# Pairing a minibinder with the strand of an AsnC family regulator

An exposed beta strand poses a double chemical problem: its backbone needs hydrogen-bond partners, while its side chains, some greasy and some polar, need suitable neighbors. The site on this AsnC family transcriptional regulator from Paracoccus jeotgali offers such a strand, flanked by helices. All structures and binding changes described here come from computation, not from experiment.

Target sequence: MPDATDRRILRQYLADPDQPMTELAERAGVTQATLWRRLDKMRQSGVIRGQTVQIDWRRMGYEVEVSLRFTLDKSSPRAFDDFTEAAREVPEVIEIQTFLGSVDFRLSVIARDMAHWQQIYRSRILTLPHVETSDALMLVTTVKHSDALPL

Starting minibinder sequence: SVEKFFKKLKAKGKKMTKKEFIEILEEHSDVKKILEPYFKDFLEDDSEPDELSVREEIIGDDKTDIIEYEDYYGVTNSIIYSNGNLYFYQSAKR

Predicted complex (target, then binder):
């Protein structure tokens, strides 16, 4: 069970994971030796599972990001699993979310440009299994200044 | 302007061919530049359907202009002008 000292360390670590250990130790109110020992223990115990990378896909040359909503034909008990497995095989799908309600899945898809998006859509997205409906709304431009609204 | 473009389309009728649409689009170069990436393949591909529909709907208090076509993939593609914004919308139904 993490103690009060571990919780202080984690609060400061989460606020800025890239800060120098000297700053983290100071902000958490511990010596650097204590900080090292506590972090190491938390990693070995699995309290700290790791780190993830956030990528700005536009800077990688992907100028288009499309959010798609899907509803599935749920007559098959495997509909959700089949869809998920197929969607994971699409390289340009960077996020898959499931919902309870009127929308079953939301996918985020990246593409270099609109032509590339249409290629992905037609060849990989339209072929996903068990889809009853799908849609994507994309803001093209604001002609008059106003808040963007969904349909 | 986008508003003049849609006014011209609606005056033409509720249905039109690609040729008719392109002729009007060429008269509105500002709109052409904005929209070209979104329907270029459809308009340039002879194998695609040759018909577009144009309509005006009221959604809530907003007048919404819609250009719509179904492609050979069974996707309904729409260009939507509403509340000062242009949208591209794609939907499919099994």
């Amino acid at each position: 069970m993490p103690d009060a000292t571990d919780r202080r360390i984690l609060r400061q670590y989460l606020a800025d994971p890239d800060q120098p250990m000297t700053e983290l130790a100071e902000r958490a109110g511990v010596t650097q030796a204590t900080l090292w020992r506590r972090l190491d223990k938390m990693r070995q115990s699995g309290v700290i599972r790791g780190q993830t990378v956030q990528i700005d896909w536009r800077r990688m040359g992907y100028e288009v990001e499309v959010s798609l909503r899907f509803t599935l034909d749920k007559s098959s008990p495997r509909a959700f699993d089949d869809f998920t497995e197929a969607a994971r095989e699409v390289p340009e799908v960077i996020e898959i979310q499931t919902f309870l309600g009127s929308v079953d899945f939301r996918l985020s898809v990246i593409a270099r440009d609109m032509a590339h998006w249409q290629q992905i859509y037609r060849s990989r997205i339209l072929t996903l299994p068990h889809v009853e409906t799908s849609d994507a709304l994309m803001l093209v431009t604001t002609v008059k200044h106003s808040d963007a609204l969904p349909l | 302007s986008v508003e003049k473009f849609f006014k011209k389309l609606k005056a033409k009728g509720k249905k039109m061919t690609k040729k008719e649409f392109i002729e009007i689009l060429e008269e509105h170069s500002d709109v052409k530049k904005i929209l070209e990436p979104y329907f270029k393949d459809f308009l340039e591909d002879d194998s695609e359907p040759d018909e577009l529909s144009v309509r005006e709907e009221i959604i809530g208090d907003d007048k919404t202009d819609i250009i719509e076509y179904e492609d050979y993939y069974g996707v309904t593609n729409s260009i939507i002008y509403s509340n000062g914004n242009l949208y591209f919308y794609q939907s499919a139904k099994r």

The binder's fifth strand, from Asn85 to Lys93, pairs with the target's strand, which runs from Glu132 to Thr142. The binder's third helix meets target Met114 and Arg122, and its first helix lies near target Val143. Each trial mutates the working design, the best predicted binder so far.

## Along the paired strands

Trial 1 makes G84L in a binder loop, where glycine forms backbone hydrogen bonds with target Val143 and Lys144. The variant is predicted to enhance affinity and becomes the working design. Leu84 keeps only the bond to Val143, so the contacts do not explain the gain.

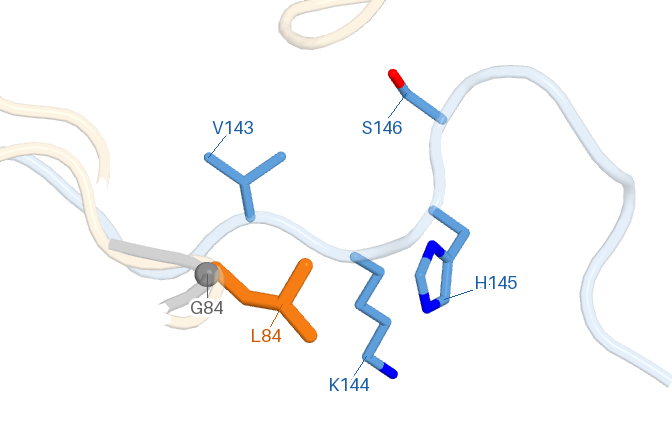
G84L near target Val143, Lys144 and His145, with the old side chain in gray, the new one in orange and target residues in blue. Throughout, dashed lines are the polar contacts of just the one model drawn; the text goes by what most predictions agree on, which may be fewer bonds.

Trial 2 makes Y89R, replacing a binder tyrosine that hydrogen-bonds to target Asp135 and lies against Ala136 and Leu137. Predicted binding is steady, and the tyrosine stays. Arginine forms a salt bridge with Asp135 and still touches Leu137 but leaves Ala136, plausibly an even trade of surface contact for charge pairing.

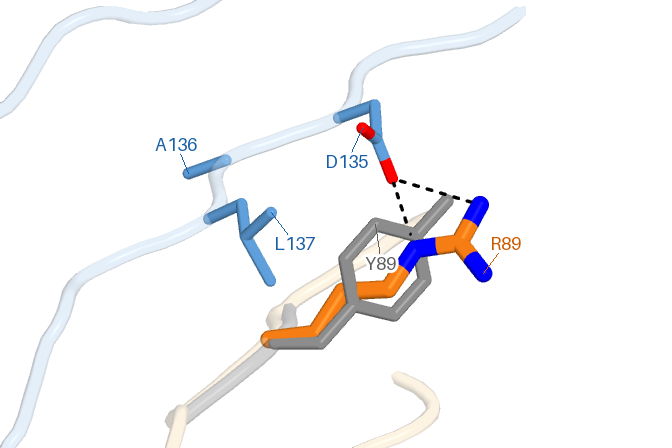
Y89R beside target Asp135, Ala136 and Leu137.

Trial 3 combines V2T/Q90N/K93Y. Binder Val2 touches target Val143, and Lys93 grazes Glu132 and Thr133. Binder Gln90 hydrogen-bonds to target Trp117 and Gln118, rests on Tyr121 and pairs with the Ala136 backbone. With these mutations, modelled affinity falls sharply, and no reliable complex emerges. Asparagine may be too short to reach glutamine's partners, though the other mutations could share the blame.

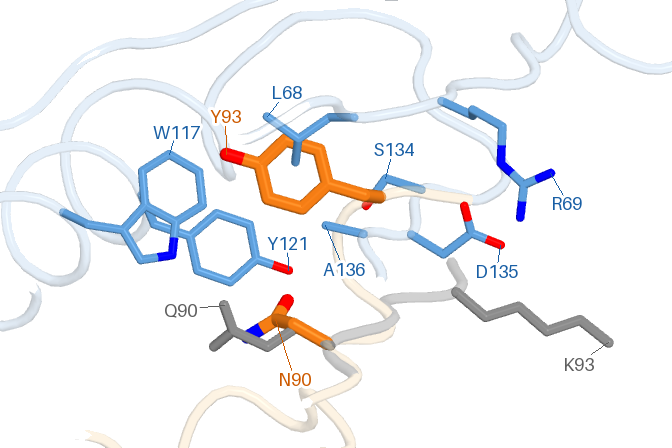
Q90N/K93Y laid onto the earlier design's pose, near target Trp117, Tyr121 and Ser134.

Trial 4 makes L86K. Binder Leu86 pairs with the backbone of target Val140 and Thr141 and nestles against those residues and Val143. The mutation is likely very detrimental to binding, and the model cannot place the binder with confidence. Putting a charge in this largely nonpolar patch probably costs hydration without supplying a partner.

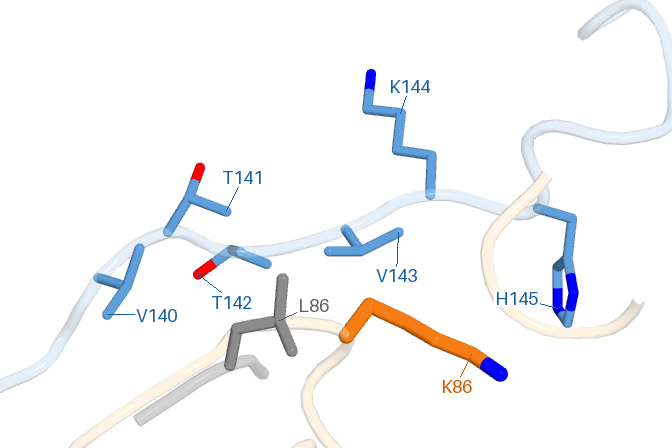
L86K laid onto the earlier design's pose, near target Val140, Thr141 and Val143.

Trial 5 makes L86F/Y87L/Y89L, changing that leucine and the binder tyrosines that cover target Leu137 and Leu139 (Tyr87) and Asp135 to Leu137 (Tyr89). Computed affinity decreases relative to the working design. Phe86 only brushes Val140, Leu87 loses Leu139, and Leu89 cannot hydrogen-bond to Asp135, although binder Ser91 now does. The binder's helices also lose contact with target Val143, Thr141 and Met114, suggesting that this end of the interface loosens.

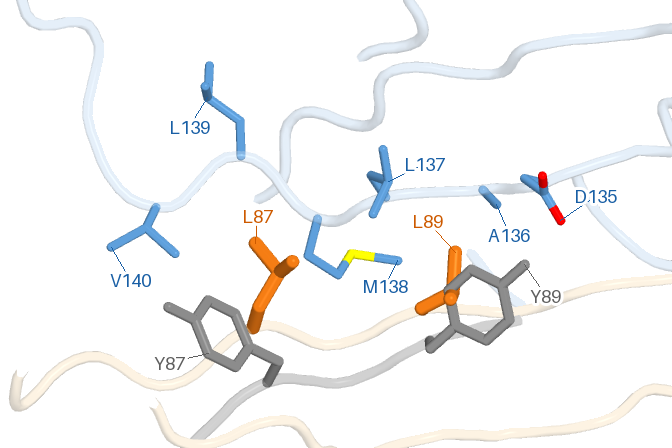
Y87L/Y89L along target Asp135, Leu137 and Leu139.

## The strand and its flanking helices

Trial 6 makes K4R/Q90S/A92S. Binder Lys4 has no lasting target contact, Gln90 reaches target Trp117 and Gln118, and Ala92 pairs with the Ser134 backbone. Against the working design, this variant is probably a far weaker binder, with no dependable pose. Serine at position 90 is likely too small to reach the target helix, but its effect is not isolated.

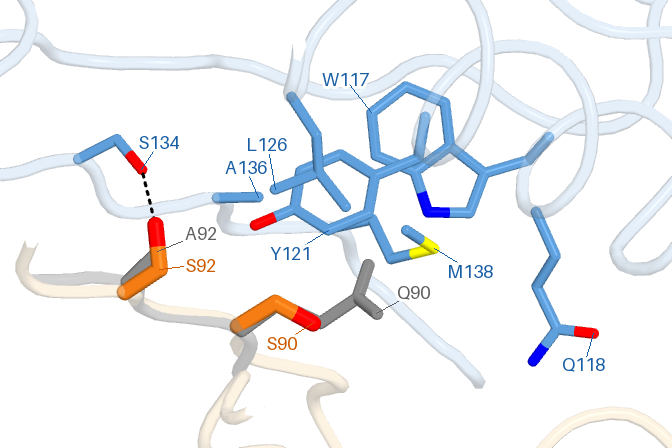
Q90S/A92S near target Trp117, Gln118, Tyr121 and Ser134.

Trial 7 makes V2L/L84R/Q90R. Binder Val2 and the Leu84 backbone meet target Val143, while Gln90 sits against Trp117, Gln118 and Tyr121. The combination is predicted to reduce affinity greatly, leaving the binding mode uncertain. Arginine at position 90 has ample length, but its bulk and charge may suit this spot poorly.

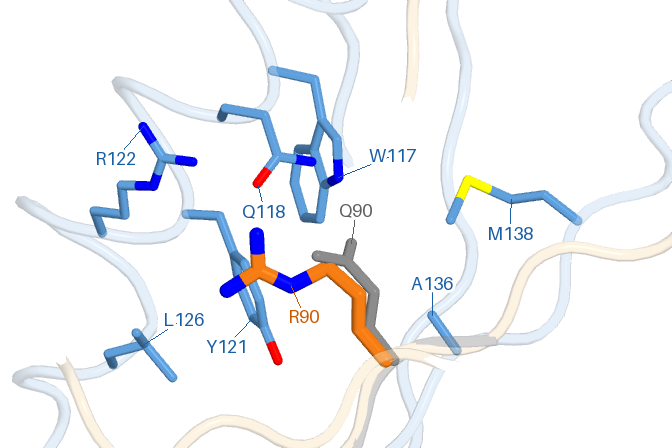
Q90R laid onto the earlier design's pose, near target Trp117, Tyr121 and Arg122.

Trial 8 makes I34G/L84F/L86I. Binder Ile34 leans on target Thr141, Leu84 bonds to the Val143 backbone, and Leu86 covers Val140, Thr141 and Val143. Predicted binding is lower. Ile86 preserves leucine's contacts and Phe84 adds packing on Val143, but Gly34 loses Thr141, and binder Tyr89 and Ser91 lose some packing too. Glycine may both leave a gap and destabilize its helix.

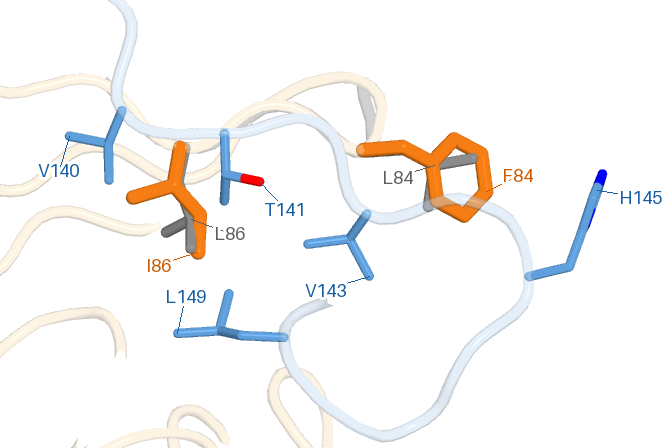
L84F/L86I near target Val140, Thr141 and Val143.

Trial 9 makes N85F/L86I/Y89F. Binder Asn85 touches target Leu139 and hydrogen-bonds to Thr142, Leu86 pairs with Val140 and Thr141, and Tyr89 hydrogen-bonds to Asp135. Modelled affinity drops steeply. Neither Phe85 nor Ile86 holds the target, Phe89 cedes the Asp135 hydrogen bond to binder Ser91, and binder Asp41 loses its salt bridge with target Arg122. Since Ile86 keeps its contacts in trial 8, isoleucine alone seems unlikely to explain the detachment.

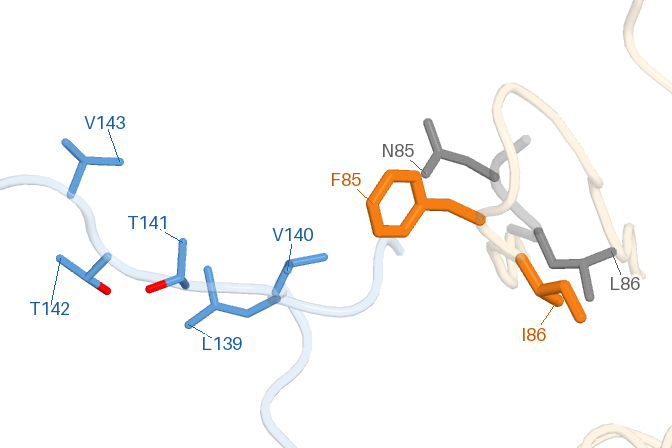
N85F/L86I near target Leu139, Val140 and Thr142.

Trial 10 makes N85K/Y89R/A92V, at binder positions facing target Leu139 and Thr142, Asp135 to Leu137, and Ser134, respectively. The set is likely beneficial for binding and becomes the working design. Lys85 lies along Leu139 and Thr142, Arg89 forms a salt bridge with Asp135, and Val92 keeps the backbone bond to Ser134. Binder Tyr73 also gains contact with target Leu126. Because Y89R alone looks neutral, the gain probably involves the other mutations, perhaps through lysine's long nonpolar stem or valine's preference for strands.

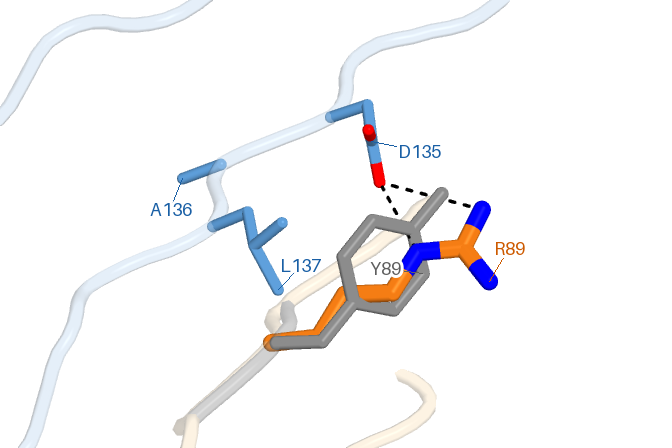
Y89R beside target Asp135, Ala136 and Leu137.

## Around target Val143 and across the site

Trial 11 makes E3L, removing a binder glutamate that, in the working design, touches and hydrogen-bonds to target His145. Computed affinity roughly matches the working design, which stays unchanged. Leu3 finds no stable partner and binder Lys85 slips off target Thr142, suggesting that the lost contacts contribute little.

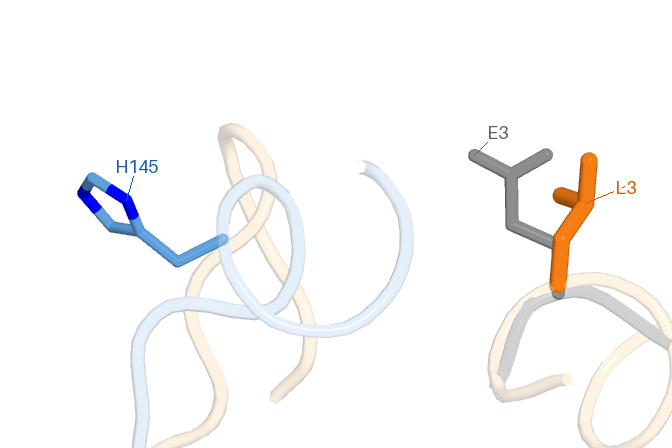
E3L near target His145.

Trial 12 makes E3L/I79L/Y81L. Binder Glu3 meets target His145, Ile79 has no persistent target contact, and Tyr81 rests on Val143. This variant is probably the stronger binder and is carried forward. Leu3 now reaches Val143 and Ala148, Leu81 only skims Val143, and Leu79 stays off the target. Binder Leu84 gains packing on Val143 as Leu86 loses it, Arg89 gains packing on Asp135, and Lys85 leaves Thr142. Removing the tyrosine ring may let the leucines regroup around Val143, which would explain why E3L alone shows no gain.

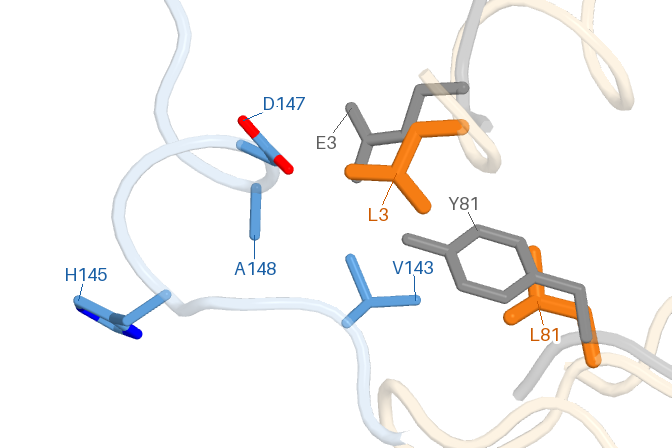
E3L/Y81L near target Val143, His145 and Ala148.

Trial 13 makes L81A/L84F/L86F, changing binder leucines that skim target Val143, pack against it, and cover Val140 and Thr141, respectively. The set is predicted to reduce affinity. Phe86 keeps leucine's contacts, but Ala81, Phe84 and binder Leu3 all lose side-chain contact with Val143. The new shapes apparently fit less snugly around the valine.

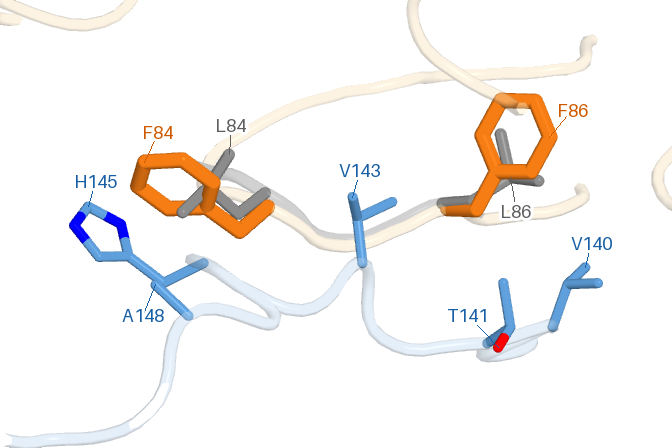
L84F/L86F near target Val140, Thr141 and Val143.

Trial 14 makes L3V/Q90K/R94Q. Binder Leu3 covers target Val143 and Ala148, Gln90 bonds to Trp117 and Gln118, and Arg94 bonds to the backbones of Leu126 and Glu132. Predicted binding is much lower, with no trustworthy pose. Lysine cannot accept hydrogen bonds as glutamine's amide can, although the shorter side chains at positions 3 and 94 may also hurt.

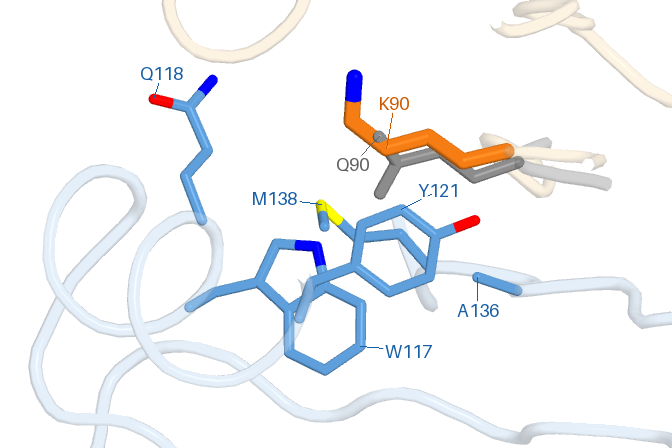
Q90K near target Trp117, Gln118 and Tyr121.

Trial 15 makes L84G, reverting the binder leucine that now both packs on target Val143 and bonds to its backbone. Modelled affinity holds about steady, and leucine is retained. Gly84 keeps the backbone bond without the packing, and binder Ile34 loses target Thr141. The benefit seen in trial 1 thus seems to depend on the surrounding sequence.

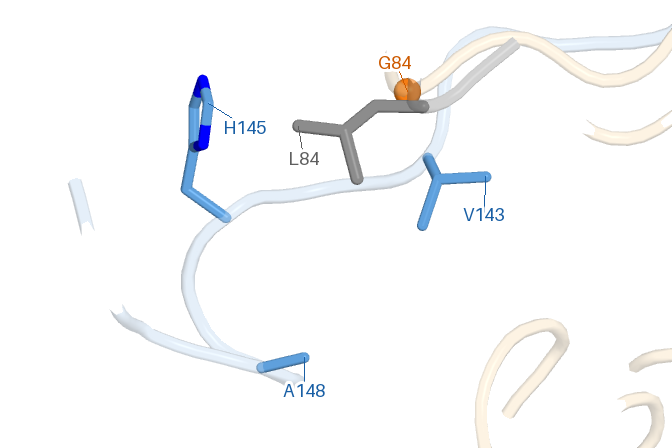
L84G near target Val143, His145 and Ala148.

Trial 16 makes P37R/Y38D/L84T. Binder Pro37 and Tyr38 rest on target Met114, Tyr38 also covers Val140, and Leu84 meets Val143. The set is likely detrimental to binding. Arg37 trades Met114 for a bond to the Val140 backbone, Asp38 touches only Met114, and Thr84 keeps just its backbone bond. Binder Asp41 also loses target Arg122. Placing charges over this nonpolar patch is a plausible cause.

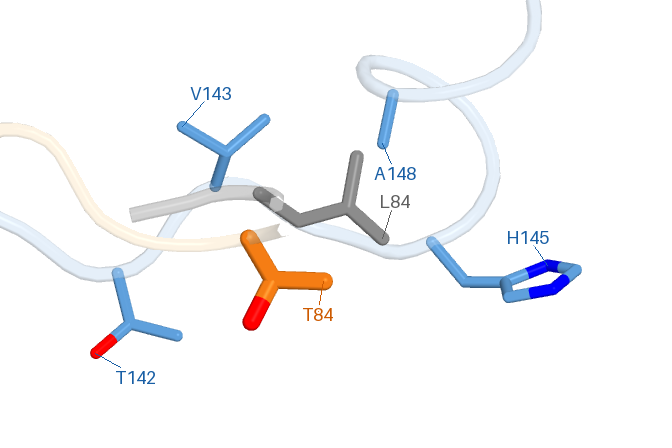
L84T near target Thr142, Val143 and His145.

## What the target asks of a binder

The best design comes from trial 12. It carries E3L/I79L/Y81L/G84L/N85K/Y89R/A92V and is predicted to bind far better than the start, with a confidently modelled interface.

Final sequence: SVLKFFKKLKAKGKKMTKKEFIEILEEHSDVKKILEPYFKDFLEDDSEPDELSVREEIIGDDKTDIIEYEDYYGVTNSLILSNLKLYFRQSVKR

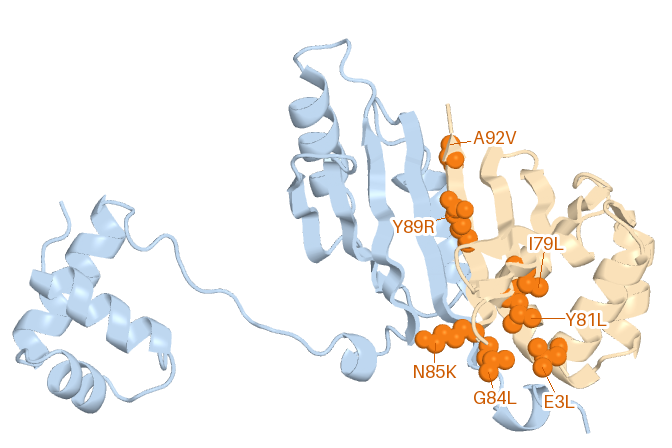
The final complex, with the target in pale blue, the binder in pale orange and side chains that differ from the start as orange spheres.

The predictions favor a binder strand that pairs with the target's backbone from Glu132 to Val143. Along it, they favor leucine at position 86, against target Val140 and Thr141, and glutamine at position 90, against Trp117, Gln118 and Tyr121. Every variant replacing either residue is predicted to bind worse, though only L86K is tested alone. Binder Tyr87 and Phe88 cover target Leu137 to Leu139, while position 89 accepts tyrosine or arginine opposite Asp135. Lys85 and Val92 are favored as a set with Arg89.

Beside the strand, the predictions favor aliphatic side chains around target Val143, with binder Leu3, Leu79 and Leu81 helping as a group. They also favor keeping binder Ile34, Pro37 and Tyr38 over target Thr141, Met114 and Val140, and binder Asp41 opposite Arg122. They argue against charge at position 86 and, less directly, against replacing Gln90, placing aromatic rings at positions 84 to 86, or stripping nonpolar side chains from the third helix.